The target is a transposase IS3/IS911 family protein from Pseudomonadota.

Target sequence: MNKKVTKFSPEVRERAVRLVREQRSEHPSMWAAVESIAPMIGCTPQTLHEWVKRDQVDHGERDGVTSDERERLKALEREVKELRRANEILKVASAFFAQAELDRRFKS

Starting antibody Fv, numbered sequentially along each chain: VH: QVQLVQSGAEVKKPGASVKVSCKASGYTFTVYDINWVRQAPGQGLEWMGWIIPQDGKTNYAQKVQGRVTMTADTSTSTAYMDLRSLRSDDTAVYYCARTEFIDLETGTILIDVWGQGTTVTVSS VL: DIVMTQTPLSLSVTPGQPASISCKSSQSLLRSNGKTYLYWYLQKPGQPPQLLIYEVSNRFSGVPDRFSGSGSGTDFTLKISRVEAEDVGIYYCMQLFRNPLTFGQGTKVEIK

Predicted structure:
Amino acid sequence: MNKKVTKFSPEVRERAVRLVREQRSEHPSMWAAVESIAPMIGCTPQTLHEWVKRDQVDHGERDGVTSDERERLKALEREVKELRRANEILKVASAFFAQAELDRRFKS
Amino acid sequence: QVQLVQSGAEVKKPGASVKVSCKASGYTFTVYDINWVRQAPGQGLEWMGWIIPQDGKTNYAQKVQGRVTMTADTSTSTAYMDLRSLRSDDTAVYYCARTEFIDLETGTILIDVWGQGTTVTVSS
Amino acid sequence: DIVMTQTPLSLSVTPGQPASISCKSSQSLLRSNGKTYLYWYLQKPGQPPQLLIYEVSNRFSGVPDRFSGSGSGTDFTLKISRVEAEDVGIYYCMQLFRNPLTFGQGTKVEIK
């Protein structure tokens, strides 16, 4: 089975996304709207869904940027872990400097 | 802490109109759909329609098409359902309910939060 | 419109015994994203409906693990492994696959 090599133009993609948005109220979810419209465009529902997600991110709209939100949550969890590790290092370092200062005072 | 609080019970005569309010709190009103569902005495649940508060677009069940108007006031986080030309068979408890989009990537959705219900009685 | 058919419409259960409710849809509720949009609600006397199970088998937050959902395509089942007094009410299946959203007729569960 040959893969399709034809790419959709930016104008076709923008129009497809607009059609999904215009018809969203006719469907219980974004996925339902995407599944209804993708055959009309000639792409897979997964492809159209990706176009909608990219458009939402690009325009900063509050539709729950979701695949990006999931990856953001994973990235934030990693960042929190790194910051907690750094904080522990700083705590240890601070205790070390406090002890060194205490030792200095008692020598004098 | 997500909450939908509805207006109080109404008694109406046939031919009148009723407007039920549904005030949302604890979440960003414009990013979730509001459904309206009614339940006649001793009967099951019947979906009436929904509104997308962000742009005001609606979808109405065929049975009430032409008699219902759903609106949303984003400044007060309140959805409204206006039912006109009331008939005795419109007597029901009217609920508002929020569609939550848990994960748009995977497409997980649910209707999780319901208002307490508003009893509308239509009698001559 | 997608017709949702529940059986039985009424169920009287001895406390501590299992209960099972069937829901059949007039067409598949499976979407191309691999999700099946079948939901179960419990409406206790005098209360609004509350969500029990979303997308066939996922228990909603706070729902006891004695509730379980299963099924695929058009045939779905809600099971209560041990019915308790607080489980009394009317159970509805509902589809979020296509407008208009539709509910089953409801199954009244009582303790005998």

The structures and binding effects below are model predictions, so experiments could show something different.

## Variant 1

Heavy F101D/G107P, both in CDR-H3, is expected to help. The starting antibody cannot be placed reliably on the target, but this variant can. Heavy Asp101 forms a salt bridge with target Arg24 and a hydrogen bond to the target's Met30 backbone, neither of which a phenyl ring could supply. Heavy Pro107 only grazes target His49. The acid looks like the main contributor, though the mutations are not tested separately. This variant becomes the parent for the next mutations.

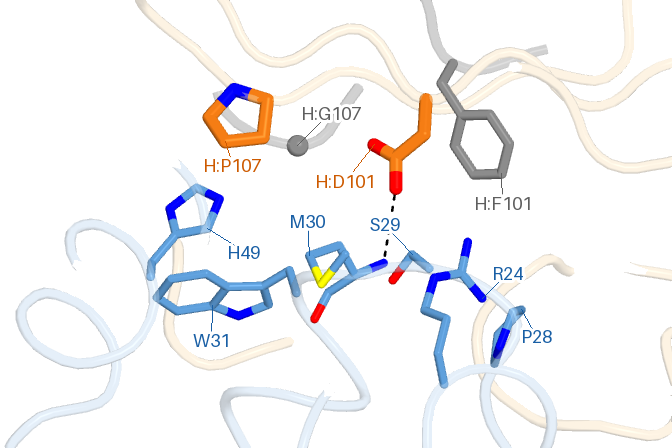
Heavy F101D/G107P near target Arg24, Met30 and His49, with old side chains gray, new ones orange and target residues blue. Throughout, dashed lines are the polar contacts of just the one model drawn; the text counts only contacts that most of the models share.

## Variant 2

Light S32G/F97P is expected to hurt badly. In the parent, light Ser32 in CDR-L1 hydrogen-bonds to target Glu35 through both side chain and backbone, while light Phe97 in CDR-L3 brushes target Pro28. The variant has no dependable binding mode. Losing the hydroxyl could be responsible, as could a change in the shape of either loop.

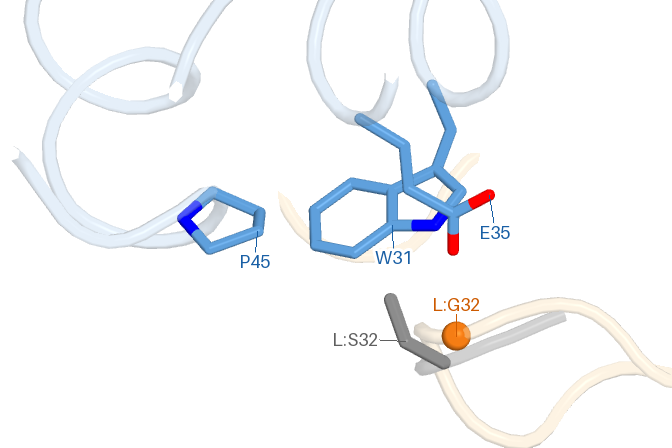
Light S32G with target Trp31, Glu35 and Pro45.

## Variant 3

In CDR-H2, heavy N59L is predicted to hurt. Heavy Asn59 hydrogen-bonds to target Glu26, and with leucine the antibody's placement becomes uncertain. A nonpolar side chain probably makes a poor neighbor for that carboxylate. The asparagine stays.

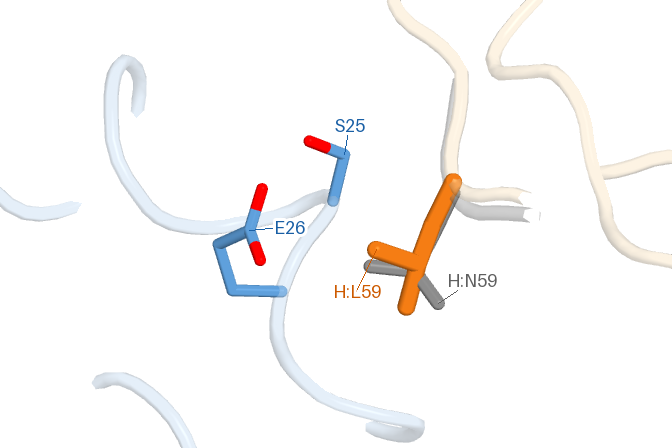
Heavy N59L beside target Ser25 and Glu26.

## Variant 4

Heavy D33S in CDR-H1 is expected to help and is carried forward. Heavy Asp33 has a salt bridge with target Arg24, whereas the serine makes no lasting contact, so the contacts do not explain the gain. Possibly a second acid is unnecessary once heavy Asp101 pairs with that arginine.

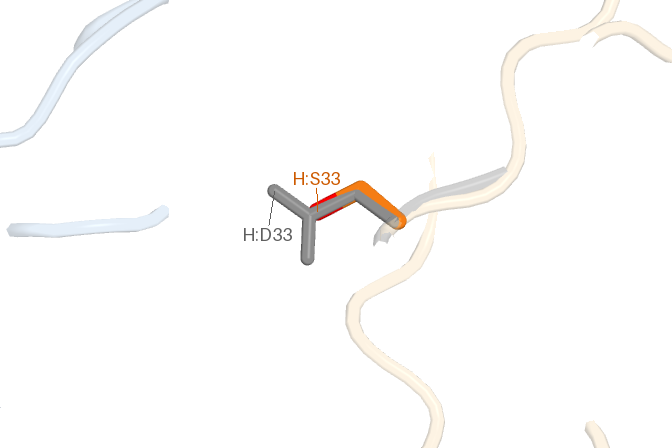
Heavy D33S, with no target residue close enough to draw.

## Variant 5

Combining heavy T106F with light F97W should help, according to the prediction. Heavy position 106 has no persistent target contact before or after, and light Trp97 skims target Pro28 and Ala32 just as the phenylalanine does. The antibody shifts, however, and heavy Asp103 gains a hydrogen bond to target His49. The benefit may be indirect and cannot be assigned to either mutation. Both join the parent.

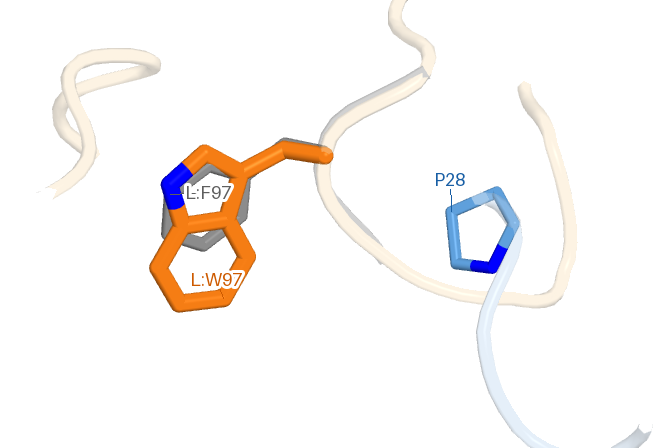
Light F97W next to target Pro28.

## Variant 6

Heavy K57Q in CDR-H2 is expected to hurt. The lysine only brushes target Arg21, Glu22 and Ser25, while glutamine hydrogen-bonds to Arg21 and Ser25 and rests against Glu22 and Ser25. But the complex rearranges, and heavy Asp101 trades its salt bridge with target Arg24 for one with target Arg62. That exchange may outweigh the local gains, and the parent keeps its lysine.

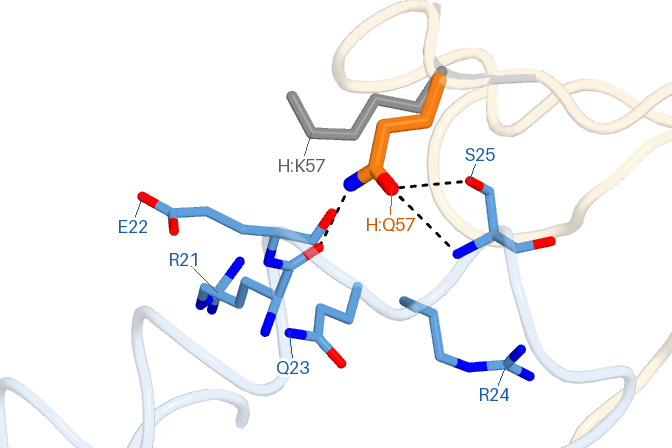
Heavy K57Q along target Arg21 through Ser25.

## Variant 7

Lengthening the acid with heavy D101E is expected to help. In the parent, heavy Asp101 makes only the salt bridge to target Arg24. As the antibody resettles, glutamate keeps that bridge, lies against target Ser29 and Met30, and hydrogen-bonds to the Met30 backbone. The extra methylene plausibly lets it reach both polar partners more comfortably. This is the new parent.

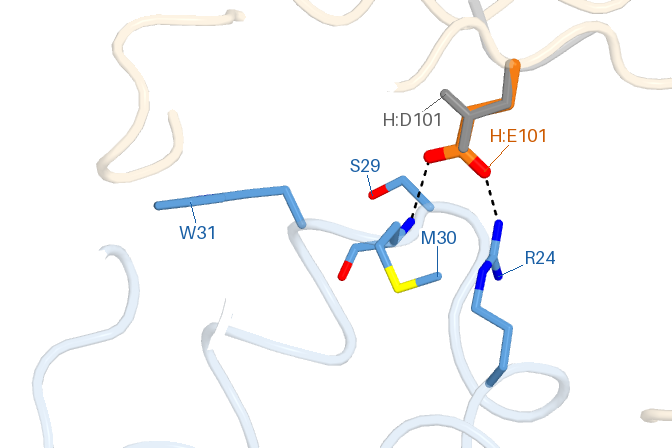
Heavy D101E with target Arg24, Ser29 and Met30.

## Variant 8

The prediction for heavy W50H is that it hurts. Heavy Trp50 in CDR-H2 hydrogen-bonds to the target's Ser25 backbone and covers Ser25, His27 and Pro28. Histidine keeps only the Ser25 interactions, suggesting that the broad indole surface matters. The antibody also moves, gaining contacts with target Lys53 and Glu61, while light Arg31 and Ser32 let go of target Trp31. The tryptophan is retained.

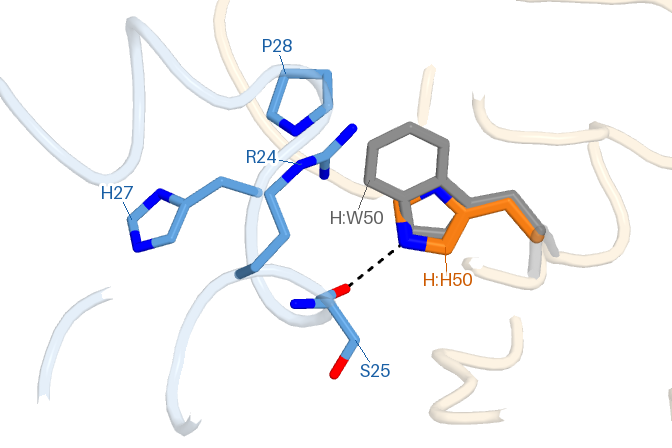
Heavy W50H facing target Ser25, His27 and Pro28.

## Variant 9

Light N33Y in CDR-L1 is expected to hurt a great deal and is dropped. Light Asn33 sits against target Trp31, whereas tyrosine lies on target Glu35, Pro39 and Pro45. Although the heavy chain picks up new contacts, its Trp50 loses the hydrogen bond to target Ser25 and the packing with His27 and Pro28. The larger ring seems to pull the antibody out of register.

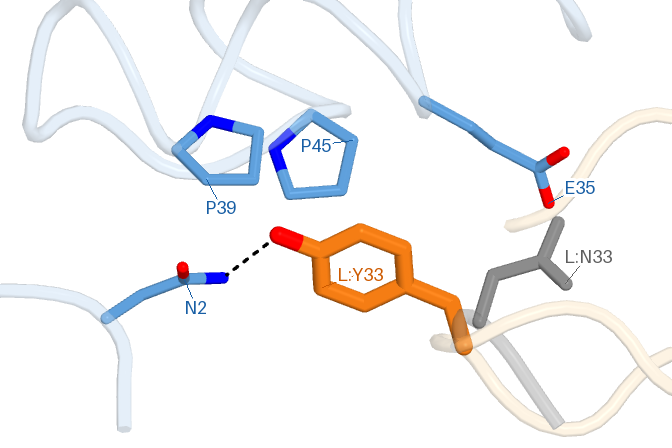
Light N33Y near target Glu35, Pro39 and Pro45.

## Variant 10

Together, heavy Y27F and light R59S/S61T/R98E are expected to help. Light Arg59 in CDR-L2 lies close to target Arg85, and serine removes that pairing of positive charges. Little else changes: heavy position 27 swaps a glancing contact with target Glu71 for one with Asp68, light 61 still has no stable partner, and light 98 still grazes target Pro28. Relief of repulsion is a reasonable guess, but no variant isolates it. All four mutations pass into the parent.

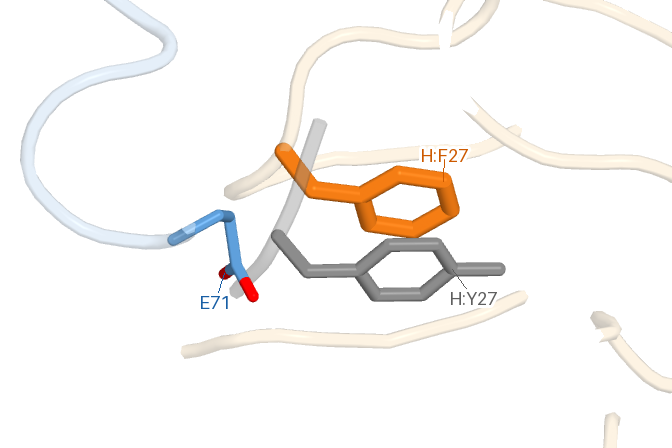
Heavy Y27F with target Glu71.

## Variant 11

Pairing heavy Y32R with light E98I is predicted to hurt. Heavy Arg32 in CDR-H1 gains a salt bridge to target Asp63, where tyrosine has no regular partner, and light position 98 stays in marginal contact with target Pro28. Meanwhile the antibody shifts and light Asn99 comes away from target His27. That loss may offset the new bridge, and either mutation could be the cause. Neither is kept.

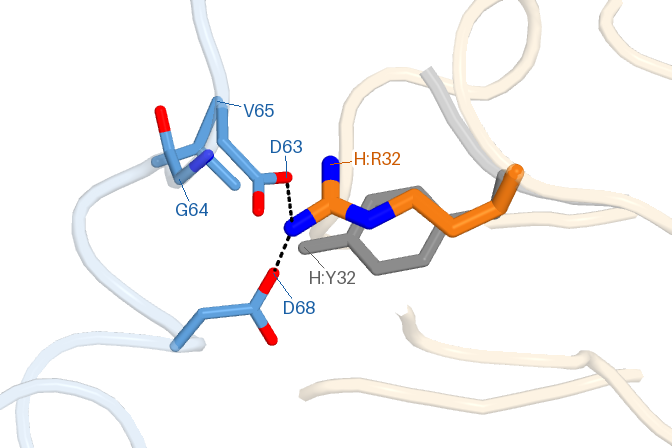
Heavy Y32R near target Asp63 and Asp68.

## Variant 12

Light S32K is expected to hurt severely. Serine hydrogen-bonds to target Trp31 and Glu35 through its side chain. Lysine keeps the backbone bond to Glu35 and leans on that residue, but loses both side-chain bonds and forms no salt bridge. In the shifted complex, light Leu96 also leaves target Pro28, despite some new heavy-chain packing. As with the glycine variant, the result suggests that a small hydroxyl suits this site, and serine stays.

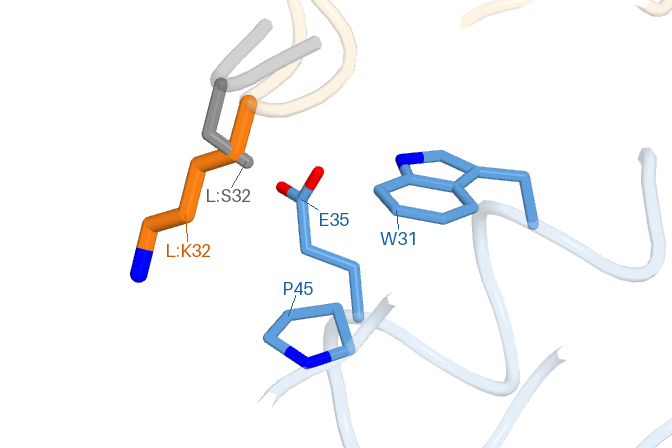
Light S32K beside target Trp31 and Glu35.

## Variant 13

With heavy W50Y/E101Y, binding is expected to be hurt substantially. The pair removes both the indole that spans target Ser25, His27 and Pro28 and the acid that links target Arg24 and Met30. No reliable arrangement of the complex remains. Tyrosine has neither the indole's shape nor the acid's charge, so either loss could matter. The parent is unchanged.

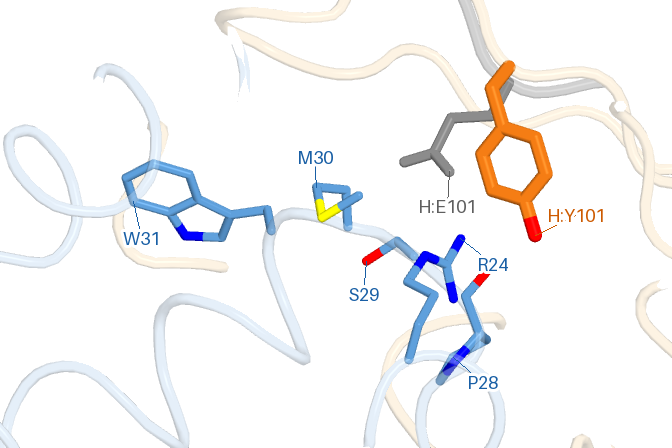
Heavy E101Y with target Arg24, Ser29 and Met30.

## Variant 14

Heavy E100Q in CDR-H3 is expected to hurt, so it is set aside. Neither side chain holds a contact with the target, yet the antibody shifts. Direct contacts offer no explanation, though the charge might support the loop's conformation.

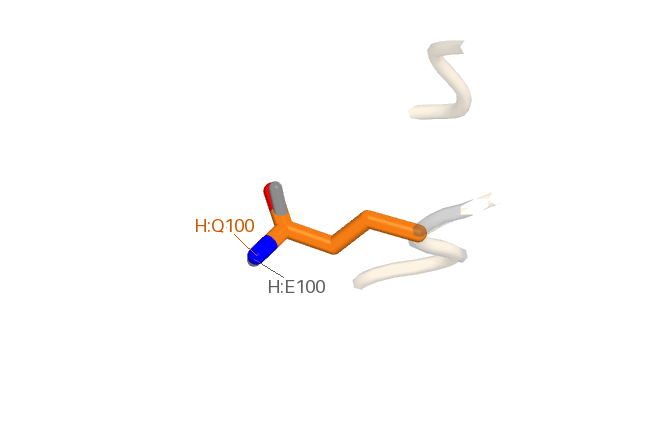
Heavy E100Q, with no target residue within drawing range.

## Variant 15

Heavy Y32L plus light N58S is predicted to hurt considerably. Neither position engages the target consistently, before or after. As the complex adjusts, heavy Glu101 loses its packing with target Ser29 and Met30, and heavy Asn59 with target Glu26. New contacts from heavy Glu101 to target Arg62 and heavy Pro107 to target His49 apparently do not compensate. Both mutations are discarded.

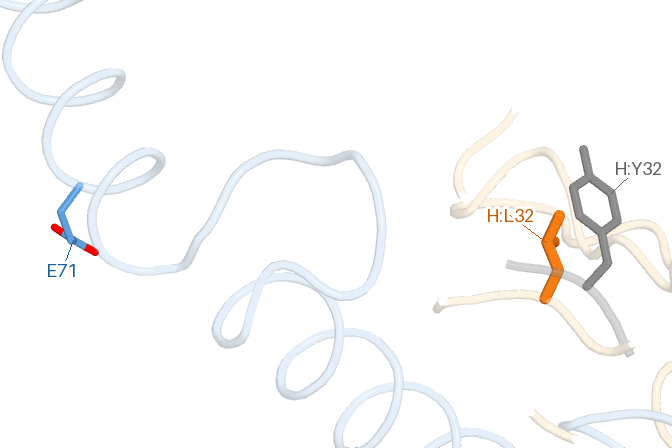
Heavy Y32L with target Glu71.

## The overall result

Variant 10 is the best design and is predicted to bind far better than the start. It carries heavy Y27F/D33S/F101E/T106F/G107P and light R59S/S61T/F97W/R98E.

Final sequence: VH: QVQLVQSGAEVKKPGASVKVSCKASGFTFTVYSINWVRQAPGQGLEWMGWIIPQDGKTNYAQKVQGRVTMTADTSTSTAYMDLRSLRSDDTAVYYCARTEEIDLEFPTILIDVWGQGTTVTVSS VL: DIVMTQTPLSLSVTPGQPASISCKSSQSLLRSNGKTYLYWYLQKPGQPPQLLIYEVSNSFTGVPDRFSGSGSGTDFTLKISRVEAEDVGIYYCMQLWENPLTFGQGTKVEIK

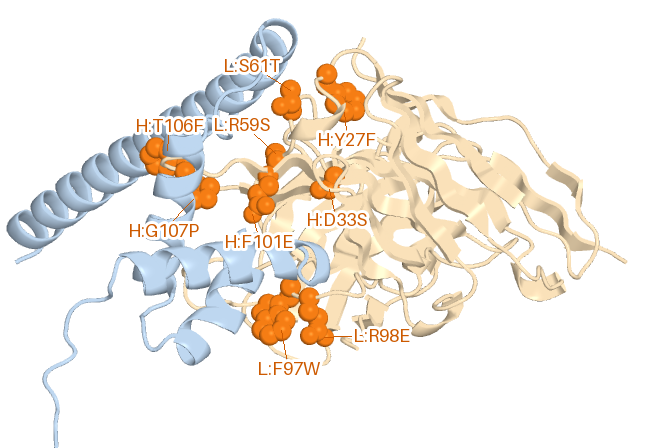
The final complex, with the target pale blue, the antibody pale orange and side chains that differ from the start as orange spheres.

The predictions favor a binder centered on the target stretch from Arg24 to Glu35. On the heavy chain, that means an acid at 101, preferably glutamate, for target Arg24 and Met30, tryptophan at 50 across target Ser25, His27 and Pro28, and a polar asparagine at 59 beside target Glu26. Farther out, heavy Asp103 engages target His49 and Arg62, heavy Thr28 meets target Asp68, and heavy Leu104 meets target Leu76, though these positions are never varied.

On the light chain, the predictions favor small polar residues, Ser32 and Asn33, which join Arg31 around target Trp31 and Glu35. Light Leu96, Asn99 and Leu101 gather around target Pro28.

They disfavor bulky side chains at light 32 and 33, a smaller ring at heavy 50, neutralizing heavy Glu100 and, more tentatively, a positive charge near target Arg85. An extra hydrogen bond or salt bridge is generally not expected to pay off if the central contacts are displaced along the way.